Refining an antibody against a Spartinivicinus anti-sigma factor antagonist

The target is an anti-sigma factor antagonist from Spartinivicinus, or possibly one domain of it. The site considered here spans helices, strands and loops, mostly in the sequence's second half.

Target: MGQVFRVSEKHSFYLVKLHFDLDYKTSSPLMLRLNRLLADLNKDLVIDLSTVSYIDSAGLRVLLCLCKLVRGQGRQAFLMGLNSQPYGLIKLTKMAQHFHLIESVEQYYDICSALR

Starting antibody Fv: VH: DVQLQESGPSLVKPSQTLSLTCSVTGDSKRFTWWSWIRKFPGNRLEYMGYVNRRGWTFYNPSLKSRISITRDTSKNQYYLDLNSVTTEDTATYYCANGNGVYWGQGTLVTVSA VL: DIVLTQSPATLSVTPGNSVSLSCRASQSGSNFFHWYQQKSHESPRLLIKFVSESVSGIPSRFSGSGSGTDFTLSINSVETEDFGMYFCQQEYGSLQTFGGGTKLEIK

In silico complex, binder last:
């Protein structure tokens, strides 16, 4: 059915919290919904993955596409709160170089020196 | 403020493992990741990788899985191991906090037979 | 991978004059771009972050500009303490890439 996610607007970034696994079943529908949300993005994007326990290669591709989309608009995307399986896949595939990985919003502010 | 200090051998033979320690003093708890960077003869800088406070790492693919970065949070120390070194690994090695504001003084490591 | 090409490799200047140092990235679109200074026998020092943002403790004669693939560090009225190496750096995800450097020396 529909995927539940939450978008919160902060002073310097949008926070997107996902509440479902990113796999071949969820990736295409998610990408379509996020494209509409992220058109004319004027802030950075923080994707909160703290409640995502599993990703597969299709999920990883969606995260890469989001990072590219956000960068194309002059902003940056961050992956926050990775659990062990998603982190393990990113490391196994040697894809970590493509992502800004953070543990908390406090780390985002530390990196970007942004207002909270 | 935070102070960083690299320590370890200044001379390593080819095929051995280069092992360095970064000791951190001062107000370090607000920083969440720590990096190793090296500067070759001829002034070229190379980012080697980081470790964060969960023990999670990133390594520059250029190092072809020869690198390991670890930590001991009780000692506030961060470690670099570079395996199977060659003379091309001769460089000054720096540790730094993740945002690049605080750097150690650097330590020259020469790889020579 | 991203390649950062700095030019010129060496820049000779008389103190009091102004200079610009160039850095070109092989890939466009990142504002995670910084400048570092390294004087002889010192560690690198962050000068400018995020293309153009000032860093506490850095003299105002240093400024940064650029977008896309082309970035510039400007030094107005160079002082004798400014001589040394200058490096650009770009962050793309977890990977950080440095330029080859520009040596600023007295003419």
């Amino acid at each position: 059915m529909g995927q539940v996610f939450r978008v919160s607007e902060k002073h310097s970034f949008y926070l997107v919290k996902l509440h479902f696994d990113l796999d071949y079943k969820t990736s295409s529908p998610l990408m379509l919904r996020l494209n509409r949300l992220l058109a004319d993005l004027n802030k950075d994007l923080v994707i909160d993955l703290s409640t995502v326990s599993y990703i597969d290669s299709a999920g990883l591709r969606v995260l890469l596409c989001l990072c590219k989309l956000v960068r194309g608009q002059g902003r940056q995307a961050f992956l926050m709160g990775l659990n062990s399986q998603p982190y393990g896949l990113i490391k196994l595939t040697k894809m970590a170089q493509h992502f800004h990985l953070i543990e908390s919003v406090e780390q985002y502010y530390d990196i970007c020196s942004a207002l909270r | 403020d935070v102070q960083l200090q690299e320590s370890g051998p200044s001379l390593v033979k080819p095929s051995q493992t280069l092992s360095l320690t970064c000791s951190v003093t001062g107000d370090s708890k607000r920083f969440t990741w720590w990096s190793w960077i090296r500067k070759f003869p001829g002034n070229r800088l190379e980012y080697m990788g980081y470790v964060n406070r969960r023990g999670w790492t990133f390594y520059n693919p250029s190092l072809k899985s020869r690198i390991s970065i670890t930590r001991d949070t009780s000692k506030n120390q961060y470690y670099l191991d570079l395996n199977s070194v060659t003379t091309e690994d001769t460089a000054t090695y720096y540790c730094a906090n993740g945002n690049g504001v605080y750097w150690g003084q650097g330590t020259l490591v020469t790889v020579s037979a | 991978d991203i390649v950062l090409t700095q030019s010129p490799a060496t820049l000779s200047v008389t103190p009091g004059n102004s200079v610009s140092l160039s850095c070109r990235a092989s890939q466009s679109g990142s504002n995670f771009f910084h400048w570092y200074q390294q004087k002889s026998h010192e560690s690198p020092r962050l000068l400018i972050k995020f293309v153009s943002e000032s860093v506490s403790g850095i003299p105002s004669r240093f400024s940064g500009s650029g977008s896309g693939t082309d970035f510039t560090l400007s030094i107005n009225s160079v002082e004798t303490e400014d001589f040394g190496m200058y490096f650009c750096q770009q962050e793309y995800g977890s990977l950080q890439t440095f330029g080859g450097g520009t040596k600023l020396e007295i003419k």

Every structure and binding verdict below comes from computation, not experiment. Each chain is numbered sequentially, and residues labelled heavy or light are the antibody's. The starting design, our first lead, has no reliably modelled position on the target.

1. Problem: Take heavy Asn99Phe + light Leu95Ile, one in each CDR3 loop, where neither original residue has known contacts. If built, would this mutant be predicted to beat the current lead? Solution: Probably not; it would fall short. Its placement is also uncertain, so contacts offer no explanation.

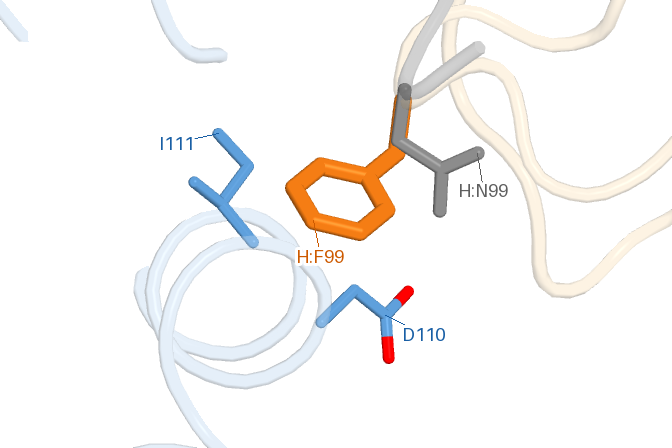
Heavy Asn99Phe with target Asp110 and Ile111; close-ups show old side chains gray, new ones orange and target residues blue. These views use one predicted model apiece and draw its polar contacts as dashes; a bond that most other predictions lack is treated as absent in the text.

2. Problem: Light Gly29Glu adds an acid to CDR-L1, where the glycine has no established partner. Is tighter binding predicted? Solution: No, it is modelled as about equally tight. The antibody still has no dependable position, and the lead stays.

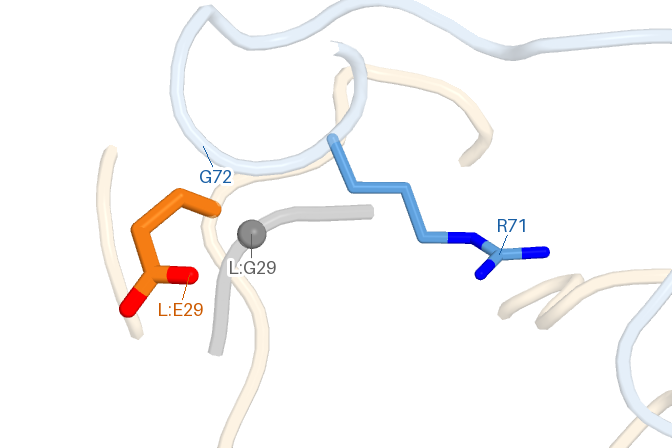
Light Gly29Glu with target Arg71 and Gly72.

3. Problem: Heavy Arg53Val + light Lys49Ser removes positive charges from CDR-H2 and the framework, neither with known contacts. Is this mutant expected to bind less well than the current lead? Solution: Yes, weaker binding is predicted. With the placement unresolved, the cause is unclear.

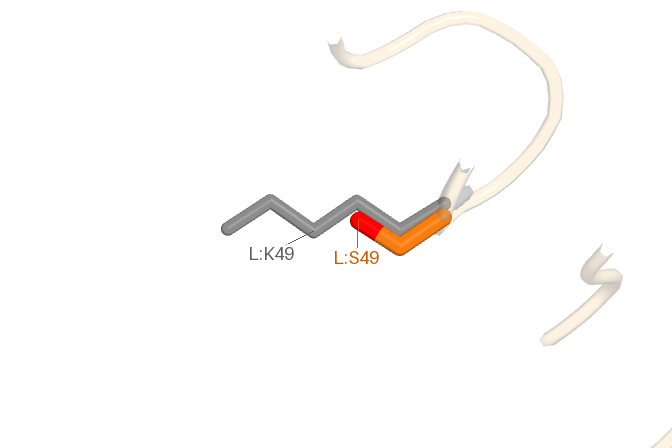
Light Lys49Ser, with the old binder laid onto the new pose and no target residue close enough to draw.

4. Problem: Light Asn31Met makes a polar CDR-L1 residue, with no assigned partner, hydrophobic. What is the predicted effect on binding? Solution: Negative. No trustworthy interface emerges to say why.

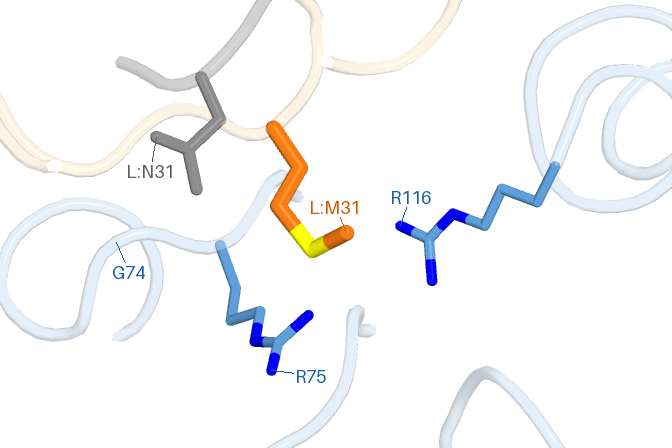
Light Asn31Met with target Gly74, Arg75 and Arg116.

5. Problem: Light Asn31Arg puts a long, positive side chain at the same position. Would this mutant be expected to outdo the current lead? Solution: Most likely yes, by a wide margin. The antibody now takes a definite position, with light Arg31 forming a salt bridge to Asp44 on a target strand. Asparagine and methionine lack the charge for this pairing, which probably anchors the loop. This mutant becomes the lead.

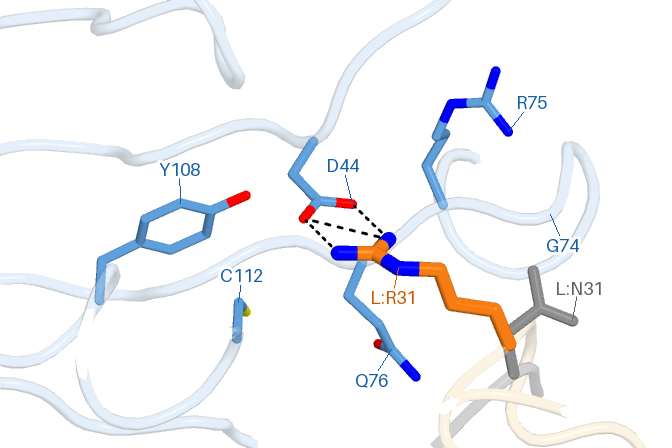
Light Asn31Arg with target Asp44, Arg75 and Gln76.

6. Problem: Light Phe32Leu shrinks a CDR-L1 residue resting against target Gln76, Phe78 and Cys112. Is the mutant predicted to bind more tightly? Solution: No, it is expected to bind less tightly. Leucine trades target Phe78 for Ile111, and light Phe50 gains target Ile111 and Ser113. In this setting, those gains may not repay the lost aromatic contact.

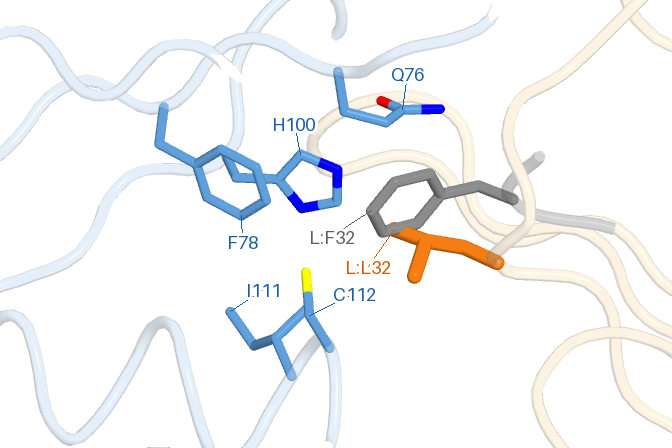
Light Phe32Leu with target Gln76, Phe78, Ile111 and Cys112.

7. Problem: Consider heavy Asn52Asp + light Ser30Ile. Heavy Asn52, in CDR-H2, hydrogen-bonds to target Glu103, while light Ser30, in CDR-L1, lies against target Arg71. Is weaker binding expected? Solution: Yes, much weaker binding is predicted. The defined placement disappears. Aspartate beside Glu103 plausibly causes repulsion, though the isoleucine could also contribute.

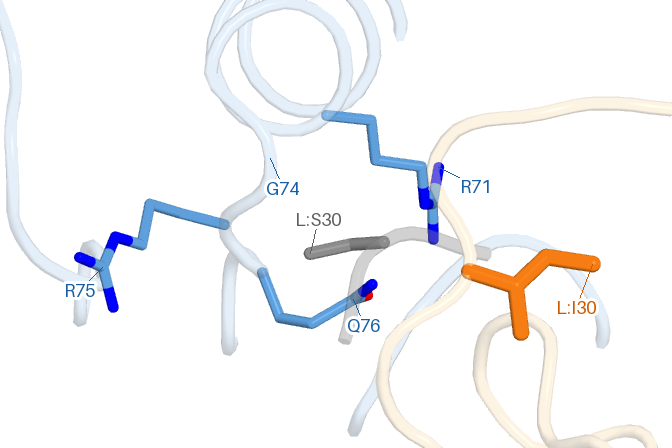
Light Ser30Ile with target Arg71, Arg75 and Gln76.

8. Problem: Heavy Asn99Ala + light Arg31Asn + light Ser94Asn alters three contact points. Heavy Asn99 hydrogen-bonds to target Asp110, light Arg31 pairs with target Asp44, and light Ser94, in CDR-L3, bonds to the target backbone at Ala96, Gln97 and Phe99. What is the predicted effect? Solution: Strongly negative. The position becomes uncertain again. Undoing the salt bridge is a likely cause, although all three replacements could matter.

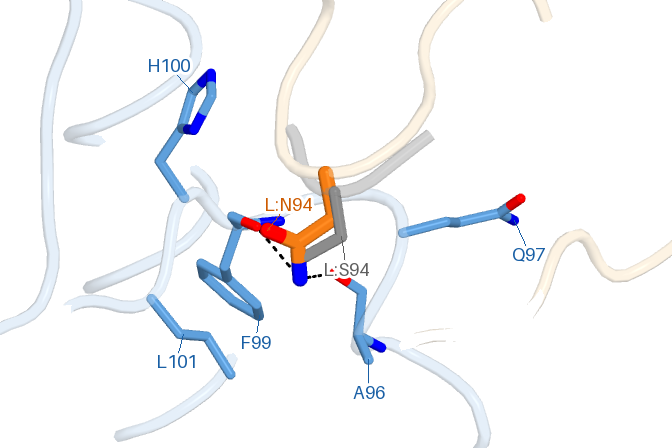
Light Ser94Asn with target Ala96, Gln97 and Phe99.

9. Problem: Heavy Asn99Pro + light Ser30Thr changes the partners of target Asp110 and Arg71, respectively. Would this mutant be predicted to surpass the current lead? Solution: Probably not; they would be about even. Proline gives up the Asp110 bonds but meets target Leu115, and threonine adds target Gly74 and Arg75. Heavy Asn52 loses its bond to target Glu103. Gains and losses seem to cancel, and the lead stays.

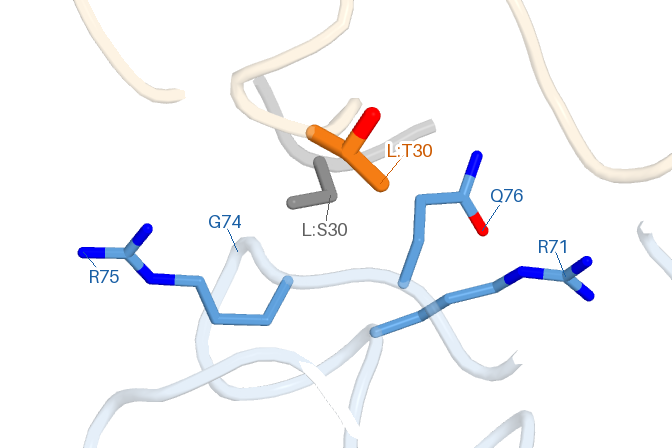
Light Ser30Thr with target Arg71, Gly74 and Arg75.

10. Problem: Take light Phe32Leu + Glu91Tyr. Light Phe32 rests on target Gln76, Phe78 and Cys112, while light Glu91, in CDR-L3, only grazes target Gln76 and His100. Is tighter binding predicted? Solution: Yes, it is modelled as tighter. Leucine shifts its contacts as in mutant 6, and tyrosine just brushes His100. Since leucine alone fares worse, tyrosine appears to make the difference. Its sparse contacts do not show why, though it may relieve the cost of burying a charge. Both replacements join the lead.

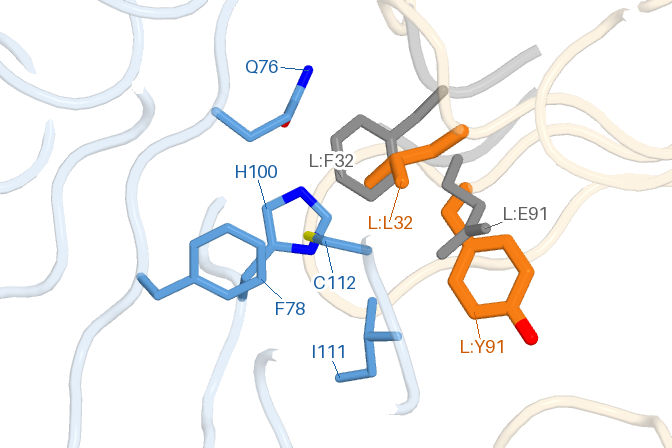
Light Phe32Leu + Glu91Tyr with target Gln76, Phe78, His100 and Ile111.

11. Problem: Heavy Tyr59Pro changes a CDR-H2 residue in faint contact with target Lys91. Would poorer binding be expected? Solution: Yes, poorer binding is predicted. Proline makes no lasting contact, and its neighbours shift: heavy Thr57 loses a hydrogen bond to target Lys91, and heavy Phe58 leaves target Gln97 for Tyr87 and Leu101. Proline's constrained backbone probably distorts this stretch.

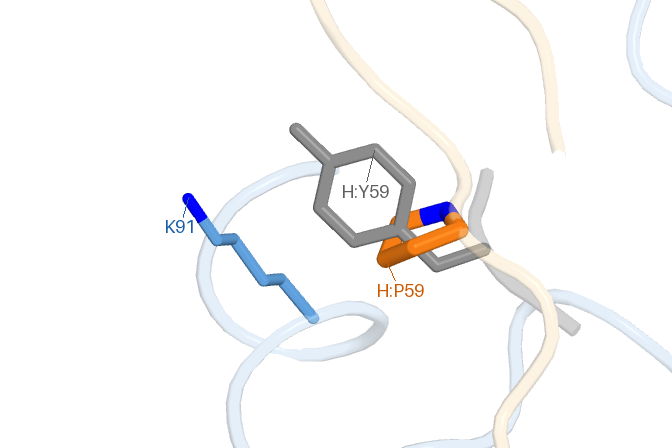
Heavy Tyr59Pro with target Lys91.

12. Problem: Consider heavy Lys29Ile + light Leu32Phe + light Ser94Asn. Heavy Lys29, in CDR-H1, has no regular partner; light Leu32 meets target Gln76, Ile111 and Cys112; light Ser94 bonds to the backbone of target Ala96, Gln97 and Phe99. What is the expected effect? Solution: Sharply negative. Isoleucine makes no steady contact, and phenylalanine adds target Phe78 and His100. Asparagine keeps target Phe99 but exchanges Ala96 and Gln97 for Leu101, while heavy-chain bonds to target Lys91 and Asp110 are lost. A displaced CDR-L3 could be responsible, but no replacement is isolated.

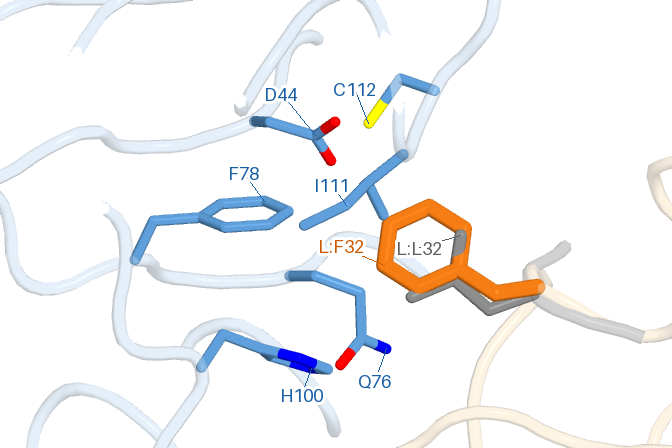
Light Leu32Phe with target Gln76, Phe78, His100 and Cys112.

13. Problem: Light Ser94Met alone enlarges that small backbone-binding residue. Would this mutant be expected to beat the current lead? Solution: Probably not; it would trail. Methionine leans on target His100 and Leu101 and keeps the Phe99 bond, but loses those to Ala96 and Gln97. Bulk here seems to hinder the close approach of the two backbones.

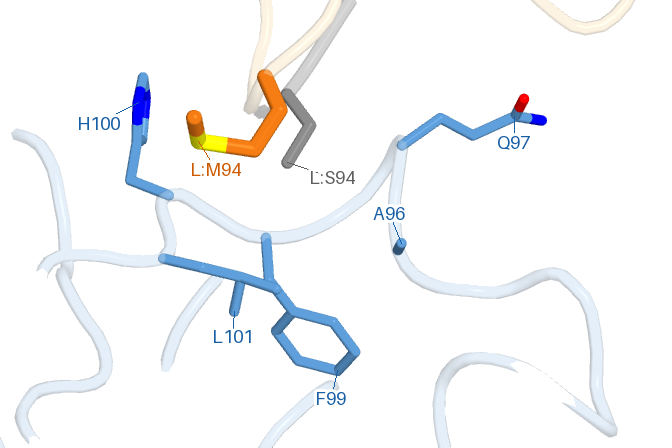
Light Ser94Met with target Ala96, Gln97, Phe99 and Leu101.

14. Problem: Take heavy Trp56Leu + light Tyr92Arg + light Gly93Gln. Heavy Trp56, in CDR-H2, bonds to target Leu82's backbone and rests on Tyr87. In CDR-L3, light Tyr92 hydrogen-bonds to target Arg71, and light Gly93 to target His100. Is binding predicted to tighten? Solution: No, it is expected to weaken. Leucine keeps Tyr87 but loses the Leu82 bond, arginine abandons Arg71 for a backbone bond to target Gln76, and glutamine swaps His100 for target His98. Lost hydrogen bonds and repulsion between the arginines are both plausible causes.

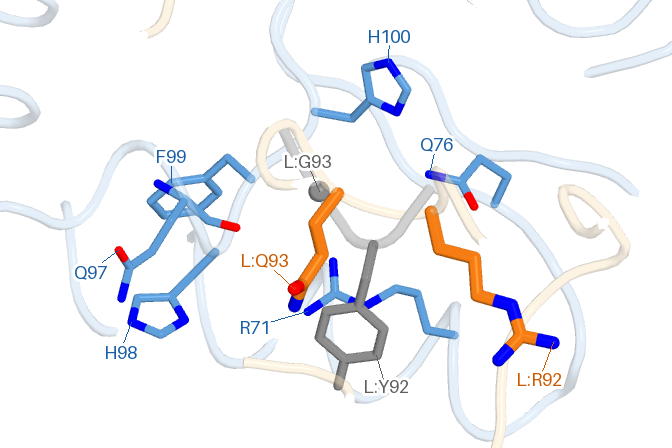
Light Tyr92Arg + Gly93Gln with target Arg71, Gln76, His98 and His100.

15. Problem: Consider heavy Tyr50Trp + light Tyr92Asp. Heavy Tyr50, in CDR-H2, only skims target Leu101, while light Tyr92 lies against and bonds to target Arg71. Would weaker binding be expected? Solution: No; better binding is predicted. The larger tryptophan settles onto Leu101, aspartate forms a salt bridge with Arg71, and light Tyr91 now presses on target His100. Fuller hydrophobic contact and complementary charge may both help. The pair is carried forward.

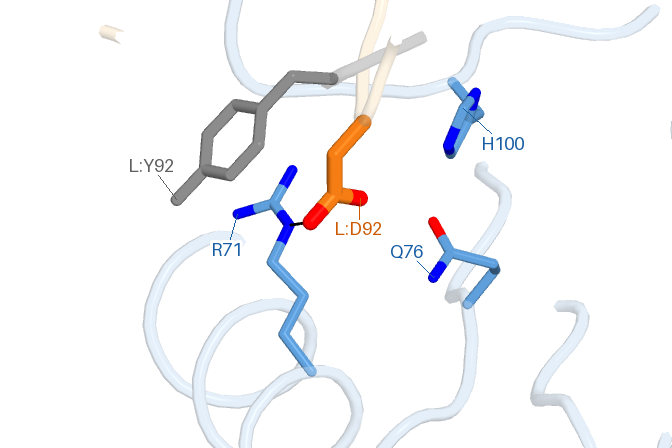
Light Tyr92Asp with target Arg71, Gln76 and His100.

16. Problem: Take heavy Gly100Leu + light Ser54Arg + light Ser94Gly. The first two positions, in CDR-H3 and CDR-L2, have no steady partners; light Ser94 bonds to target Ala96, Gln97 and Phe99. What is the predicted effect? Solution: Positive. Leucine and arginine likewise make no steady contact. Glycine loses the serine's side-chain bonds but retains the backbone pairing with Gln97 and Phe99. Its small size may ease that fit, though the contacts do not settle which replacement helps. All three are kept.

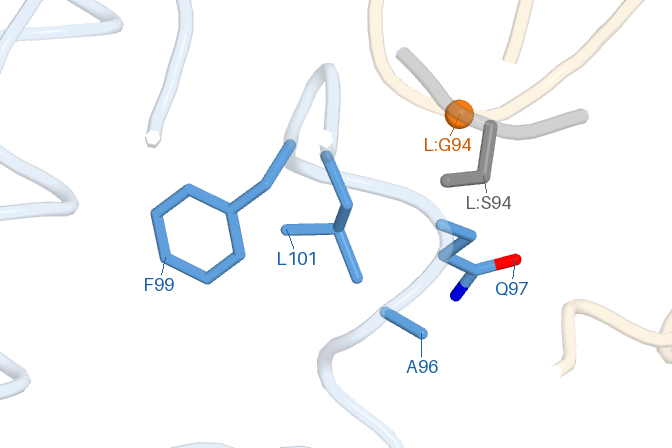
Light Ser94Gly with target Ala96, Gln97, Phe99 and Leu101.

Mutant 16 is the best design overall, with a confidently modelled interface and far better predicted binding than the start. It carries heavy Tyr50Trp + Gly100Leu and light Asn31Arg + Phe32Leu + Ser54Arg + Glu91Tyr + Tyr92Asp + Ser94Gly.

Final antibody Fv: VH: DVQLQESGPSLVKPSQTLSLTCSVTGDSKRFTWWSWIRKFPGNRLEYMGWVNRRGWTFYNPSLKSRISITRDTSKNQYYLDLNSVTTEDTATYYCANGNLVYWGQGTLVTVSA VL: DIVLTQSPATLSVTPGNSVSLSCRASQSGSRLFHWYQQKSHESPRLLIKFVSERVSGIPSRFSGSGSGTDFTLSINSVETEDFGMYFCQQYDGGLQTFGGGTKLEIK

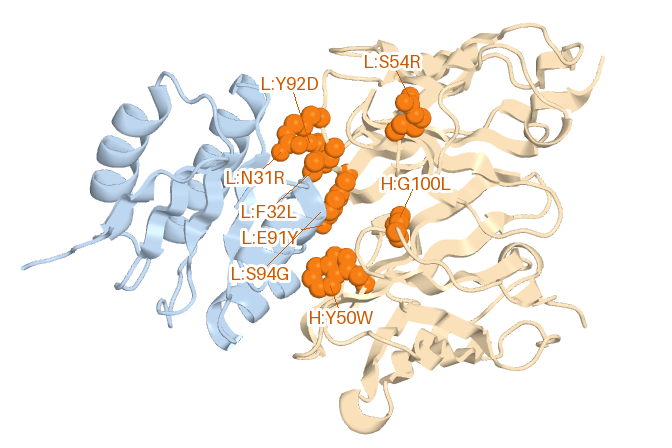
The whole final complex, with the target pale blue, the antibody pale orange and side chains that differ from the start as orange spheres.

What does this target want? The predictions favor matched charges: most clearly arginine at light 31 for target Asp44, and probably aspartate at light 92 for target Arg71. They favor a small residue at light 94, letting CDR-L3 pair with the backbone of target Gln97 and Phe99. Tyrosine at light 91 lies against target His100 and Ile111, and leucine at light 32 is favored only in its company. The best model also uses aromatic side chains at heavy 33 and light 50 to cover target Ile111, and at heavy 50 to cover Leu101. In CDR-H2, heavy Arg54 pairs with target Glu103, while heavy Trp56 and Thr57 supply hydrogen bonds to target Leu82, Tyr87 and Lys91.

The predictions argue against neutral residues at light 31, bulk at light 94 and proline at heavy 59. Less certainly, since these replacements come with others, they discourage an acid at heavy 52 near target Glu103 and a positive charge at light 92 near target Arg71.